Biochemist: Which surface does the binder cover? The target is NrdH-redoxin from a Thorarchaeota archaeon, and the binder is a helical minibinder of 94 residues.

Target sequence: MKATVYIAPQCPHAAKLIEFLAANGVEMEKKSILDGDNVVRELFEVSKQRAVPVAVIDGEVFVGFDRRVERRLKRKLEGTGSV

Starting binder sequence: SNREKRQMAAIAKLVRVLATIVNKVETANELNFLISQLRGVVRSARKVYGKIKGKEVSEAEKQLKRVIRARKKGDMKKAIKEAKKLIKLLKALD

Structural biologist: Its first two helices lie mainly across three target loops: A8 to Q10, I33 to D35, and Q49 to V52. They also reach the target's helical V40. The surface mixes hydrophobic side chains with exposed backbone and a few polar or charged groups. Every structure and binding outcome here is computed rather than measured. Each trial is compared with the parent, meaning the best design so far.

Biochemist: Do L14M and I21V together reduce the binder's affinity?

Structural biologist: Yes, predicted affinity falls sharply. In the parent's first helix, L14 rests against target P9 and I21 against target V40. Methionine is more flexible than leucine, and valine is shorter than isoleucine, so either could loosen the fit. The variant has no reliably placed complex to show which.

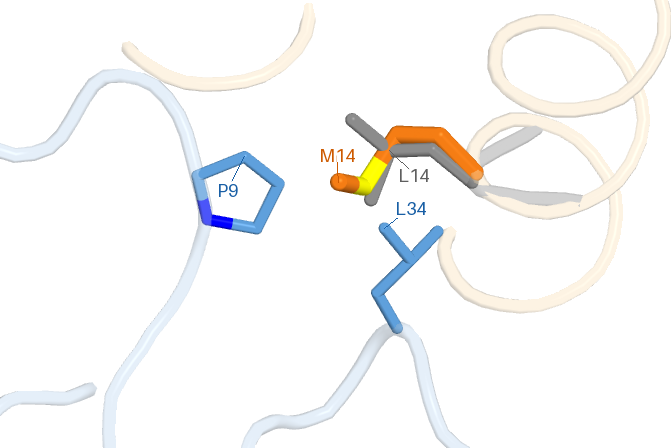
L14M, overlaid on the parent's pose near target P9 and L34, with the old side chain gray, the new one orange and target residues blue. Only one of the repeated predictions is pictured each time, with dashes for its possible hydrogen bonds; the text goes by what most predictions agree on, which may be fewer bonds.

Biochemist: Can I21V with F33I be regarded as beneficial?

Structural biologist: No, the pair is predicted to be very detrimental. Binder F33, on the second helix, nestles among target A8, I33, A51 and V52. Isoleucine is hydrophobic too, but shorter and branched near the backbone, so it may not reach across that patch. The docking becomes uncertain, and I21V may share the blame.

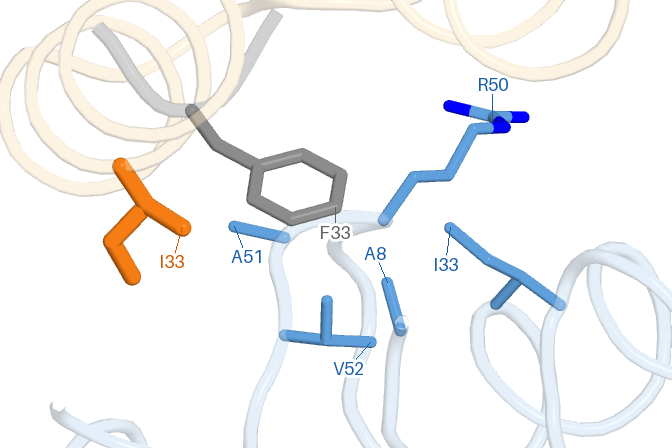
F33I beside target A8, I33, R50, A51 and V52.

Biochemist: Is the E30Q variant a stronger or weaker binder than the parent?

Structural biologist: Much weaker, by prediction. E30, on the second helix, lies against target Q49 and R50, making a salt bridge with R50 and a hydrogen bond to its backbone. Glutamine keeps the shape without the charge and yields no dependable pose, which suggests that the carboxylate matters.

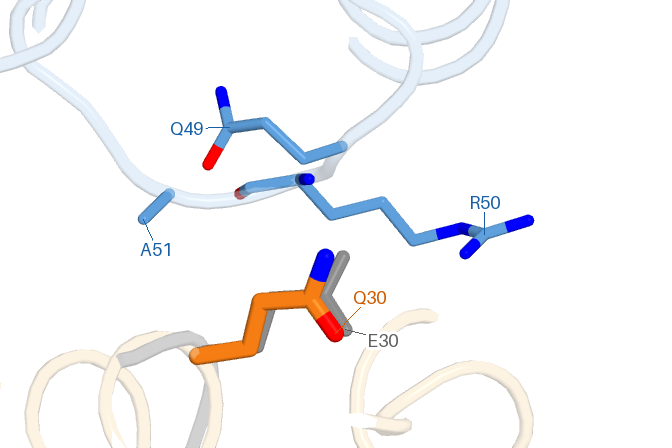
E30Q, overlaid on the parent's pose, with target Q49, R50 and A51.

Biochemist: Does V17L represent an improvement?

Structural biologist: No, it is a predicted regression. V17 in the first helix sits against target I33. Leucine adds a carbon and branches farther out, which may crowd a snug contact, though the new placement is too uncertain to confirm that.

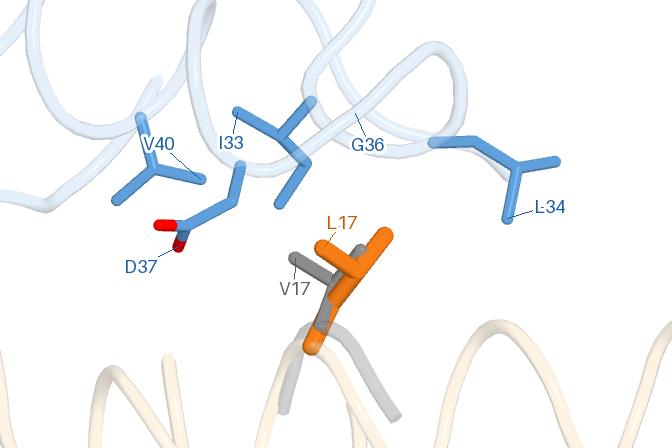
V17L near target I33, L34, G36, D37 and V40.

Biochemist: Does F33Q loosen the binder's hold?

Structural biologist: Yes, the modelled hold is greatly reduced, and no clear binding arrangement remains. A polar amide replaces the ring amid the target's alanines, isoleucine and valine. Those side chains probably cannot repay it for the hydrogen bonds it gives up with water.

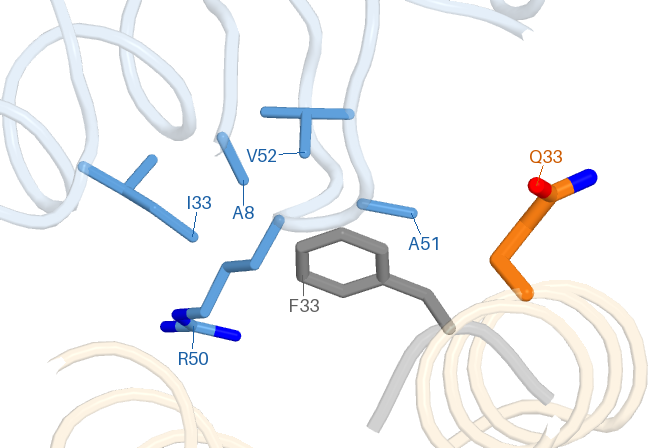
F33Q among target A8, I33, R50, A51 and V52.

Biochemist: What does F33R do to binding?

Structural biologist: It weakens predicted binding severely, again without a trustworthy pose. Arginine has ample reach, but it brings a positive charge to the nonpolar patch that F33 covers, near target R50. Length alone seems insufficient here.

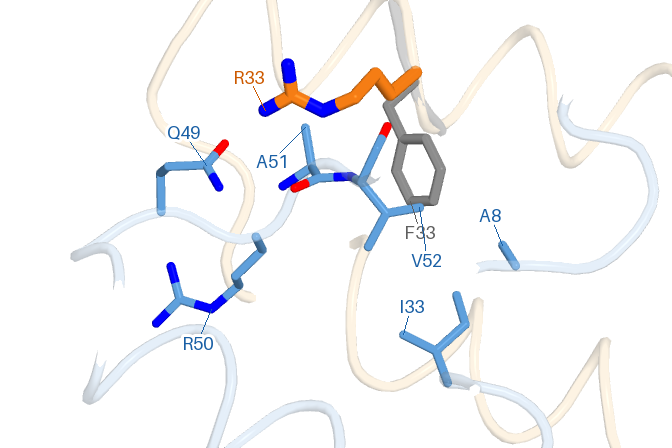
F33R, overlaid on the parent's pose, with target A8, I33, Q49, R50, A51 and V52.

Biochemist: Does E30Y lower affinity?

Structural biologist: Yes, computed affinity drops steeply. Tyrosine can make hydrogen bonds, but it cannot reproduce glutamate's salt bridge with target R50, and its ring may fit poorly against that loop. The binder no longer docks convincingly.

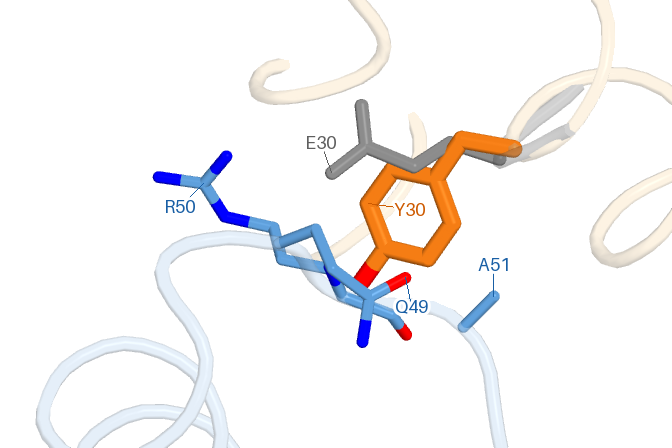
E30Y, overlaid on the parent's pose, beside target Q49, R50 and A51.

Biochemist: Is E30D beneficial for engaging the target?

Structural biologist: No, it is predicted to be highly detrimental, with the pose left in doubt. Aspartate retains the charge but is one methylene shorter. I infer that the parent needs glutamate's reach as well as its charge to meet the target's Q49 and R50.

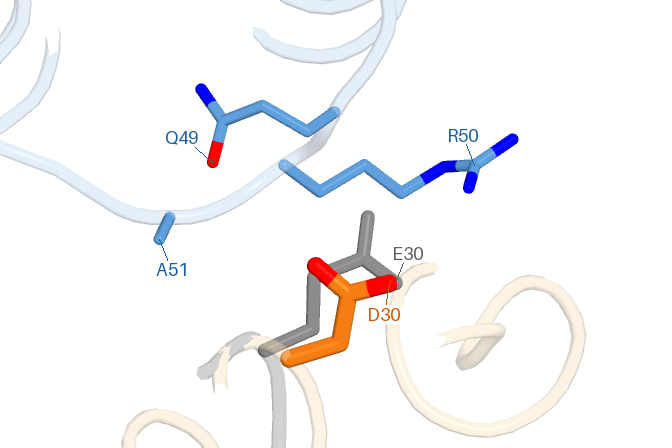
E30D next to target Q49, R50 and A51.

Biochemist: With K13E, L14Y and I21M together, is the binder stronger or weaker?

Structural biologist: Far weaker in the prediction. Binder K13 lies along target L34 and D35 and hydrogen-bonds to the L34 backbone. Glutamate there would put a negative charge near D35, while tyrosine adds bulk against target P9 and methionine reshapes the contact with target V40. With three swaps and no reliable complex, I cannot single out a cause.

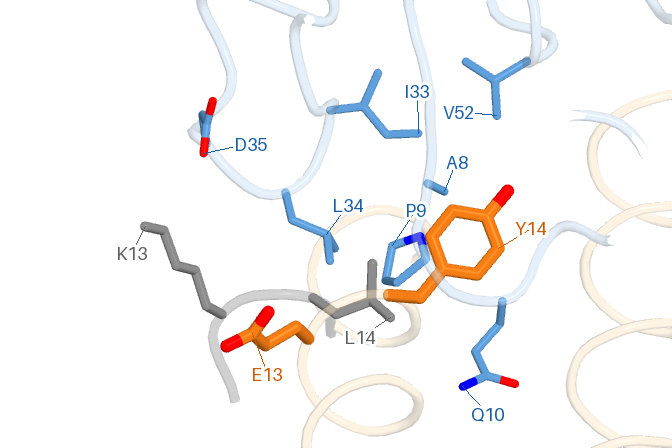
L14Y and K13E with target A8, P9, Q10, I33, L34, D35 and V52.

Biochemist: Is V41H an improvement?

Structural biologist: No, predicted binding gets worse. V41, on the second helix, hydrogen-bonds to target Q10 through its own backbone. Histidine has the same backbone, so that contact does not explain the loss, and the variant's position on the target is unresolved.

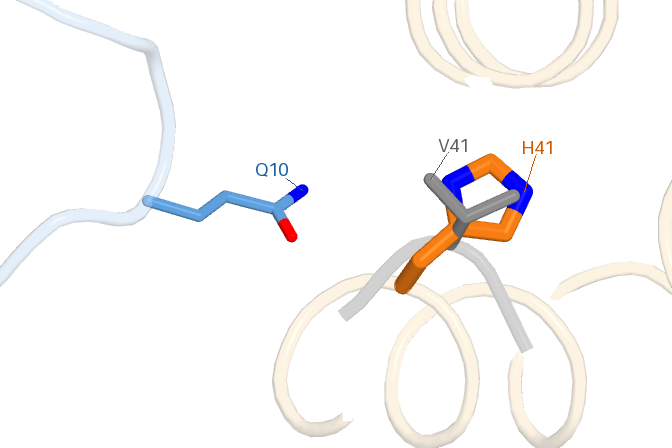
V41H beside target Q10.

Biochemist: Does K24F reduce how well the binder holds on?

Structural biologist: Yes, the expected hold is weaker. K24, on the first helix, lies against target R50 and shares a hydrogen bond with it involving backbone. An aromatic ring can stack on arginine, but no credible pose emerges here. Perhaps lysine's slender, flexible chain fits the space better.

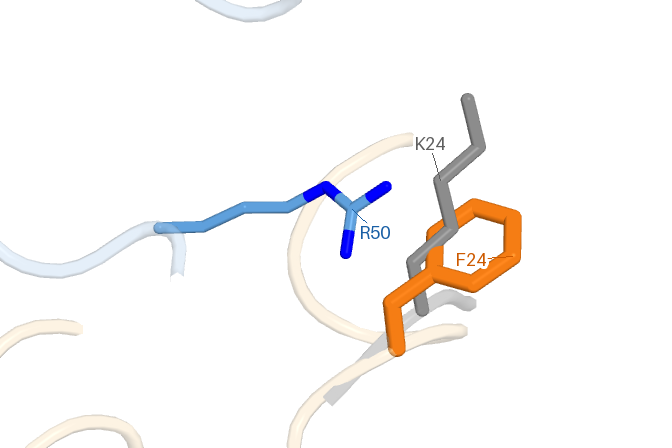
K24F beside target R50.

Biochemist: What do E30K, Q37D and S44T do together?

Structural biologist: They weaken computed binding greatly and leave the docking uncertain. All three are on the second helix. Lysine turns the attraction to target R50 into likely repulsion. Aspartate shortens Q37 and lacks the amide hydrogen available for bonding to the target's P9 backbone. Threonine adds a methyl where S44 hydrogen-bonds to target Q10. The other swaps at position 30 make E30K a suspect, but the effects are not separated.

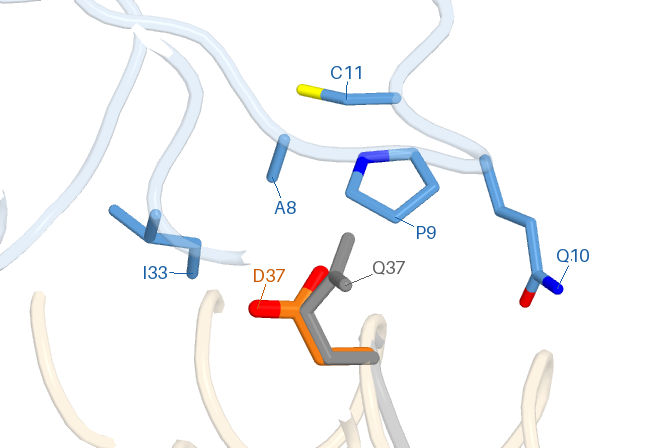
Q37D, overlaid on the parent's pose, with target A8, P9, Q10, C11 and I33.

Biochemist: Does S44Y reduce affinity?

Structural biologist: Yes, modelled affinity decreases, and the complex is poorly defined. Tyrosine keeps a hydroxyl but carries it much farther from the helix, probably beyond the spot where serine meets target Q10.

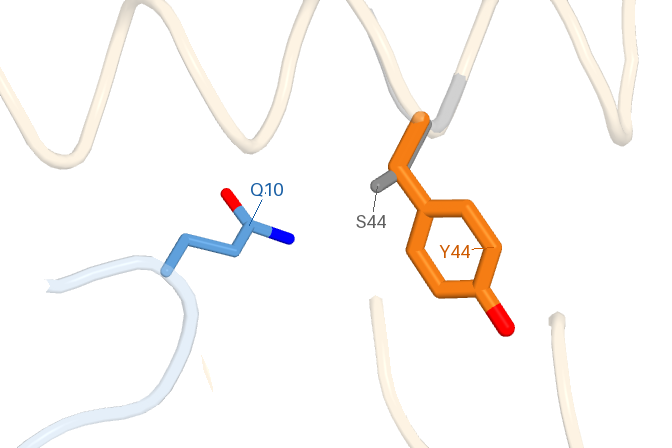
S44Y next to target Q10.

Biochemist: Can K13A, N29R and A83L together be regarded as beneficial?

Structural biologist: Yes, they are predicted to help, and this variant becomes the parent. N29, on the second helix, only grazes target Q49 and A51, whereas the longer arginine lies against target A51 and V63. Alanine at binder position 13 gives up lysine's hydrogen bond and just brushes target L34, but binder L14 and V17 now both contact that leucine. Binder V41 loses its bond to target Q10. Position 83, in the fourth helix, has no consistent target contact before or after. Wider nonpolar contact may explain the gain, though no one swap can claim it.

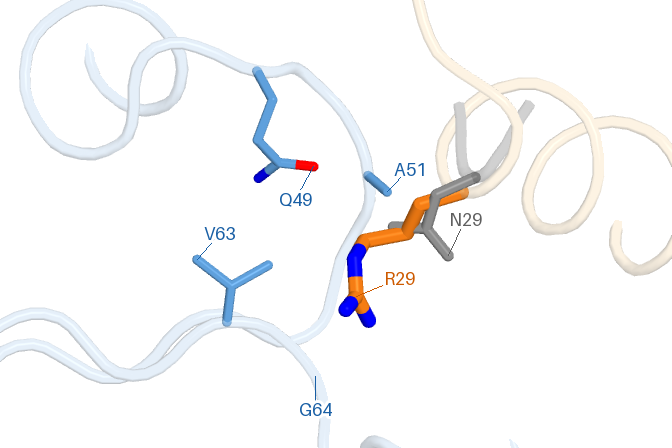
N29R with target Q49, A51, V63 and G64.

Biochemist: Is the variant with A10E and S36N stronger or weaker than this parent?

Structural biologist: Weaker, as predicted, so neither swap is kept in this trial. Binder position 10 is on the first helix and 36 on the second. Neither touches the target consistently before or after, so the contacts leave the decline unexplained.

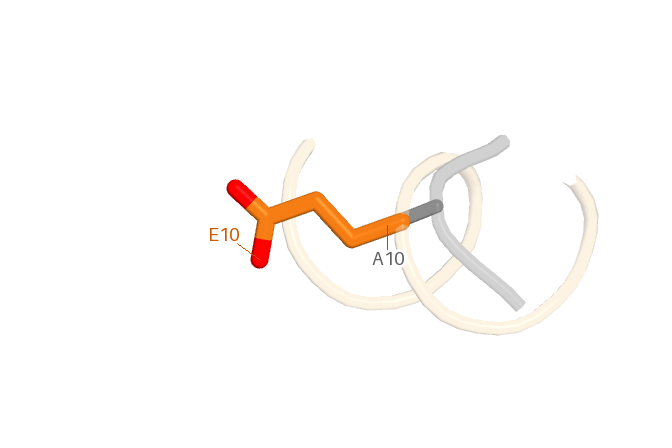
A10E, with no target residue close enough to be drawn.

Biochemist: Do F33M and S36N together represent an improvement?

Structural biologist: Yes, a large predicted improvement, and both are carried forward. Methionine leaves target A8 and I33, keeps A51 and V52, and extends to P53, V63 and G64. Its flexible, nonpolar chain seems able to follow a surface that the rigid ring does not reach. Binder position 36 has no steady contact as serine, but the asparagine now lies against target P12 and H13, hydrogen-bonding to both the backbone and side chain of H13.

The rest of the interface shifts too. Binder L14 and S44 gain packing against target Q10, and binder Q37 against target C11. Binder I21 leaves target V40, R29 leaves target A51, and K24 loses its hydrogen bond with target R50. Since S36N makes no steady contact in the previous trial, its new role may depend on methionine, but neither swap is tested alone.

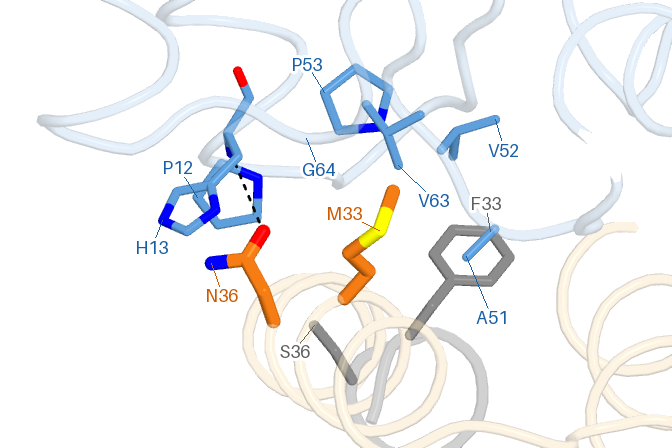
F33M and S36N with target P12, H13, A51, V52, P53, V63 and G64.

Biochemist: Do K24R and E30L loosen the hold?

Structural biologist: Yes, the predicted hold is much reduced, with no convincing pose. In this parent, K24 rests against target R50 despite their like charges, and E30 contacts target Q49 without its earlier salt bridge. Arginine keeps a positive charge near R50 while leucine removes a negative one that may still offset the repulsion. That is an inference, and either swap could be responsible.

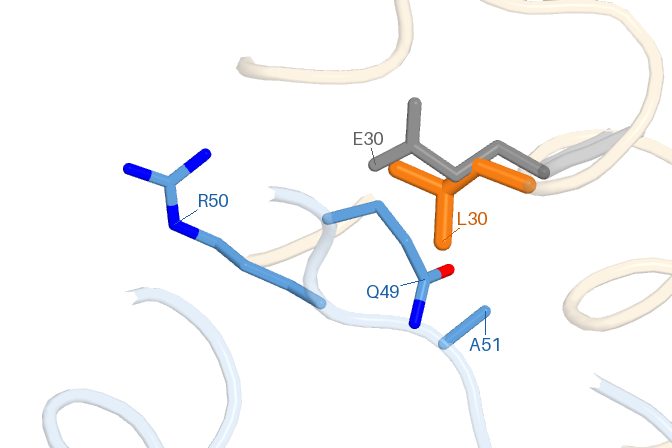
E30L, overlaid on the parent's pose, near target Q49, R50 and A51.

Biochemist: What does A10E do on its own?

Structural biologist: It strengthens predicted binding and is kept. Alanine has no steady target contact, while glutamate reaches target P9 and hydrogen-bonds to target Q10. That plausibly outweighs the loss of binder N36's bond to the target's H13 side chain. The same swap makes no such contacts when paired with S36N on the earlier parent, so its value seems to depend on how the binder sits.

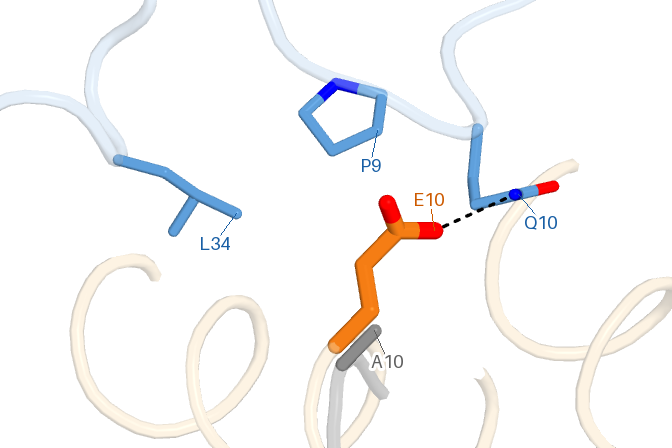
A10E with target P9, Q10 and L34.

Biochemist: Which design is best overall?

Structural biologist: This one, carrying A10E, K13A, N29R, F33M, S36N and A83L. It is predicted to bind far better than the starting design, with a confidently modelled interface.

Final binder sequence: SNREKRQMAEIAALVRVLATIVNKVETARELNMLINQLRGVVRSARKVYGKIKGKEVSEAEKQLKRVIRARKKGDMKKAIKELKKLIKLLKALD

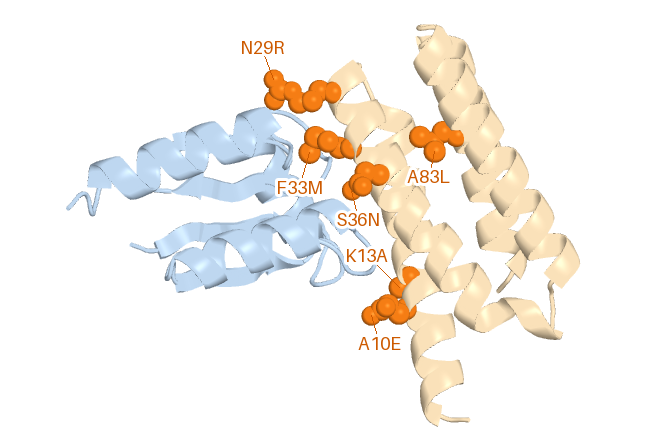
The whole final complex, with the target pale blue, the binder pale orange and the side chains that differ from the start as orange spheres.

Biochemist: So what does this target want from a binder?

Structural biologist: The predictions favor a long, flexible, nonpolar side chain at binder position 33, with methionine covering target A51 to P53, V63 and G64, and binder R29 also reaching V63. Binder L14 and V17 supply modestly sized hydrophobic groups against target P9, I33 and L34. The target's stretch from P9 to H13 suits polar partners of the right reach: binder E10 bonding to Q10, Q37 bonding to the loop backbone, N36 against P12 and H13, and a small S44 beside Q10. At target Q49 and R50, the predictions favor keeping binder E30, with I21 and K24 alongside.

They disfavor polar or charged side chains at binder position 33, every tested replacement of E30, and bulkier residues at 17, 41 and 44 or a ring at 24. Swaps that arrive in groups remain less certain individually, and a swap that disappoints on one parent can merit another trial once the interface shifts.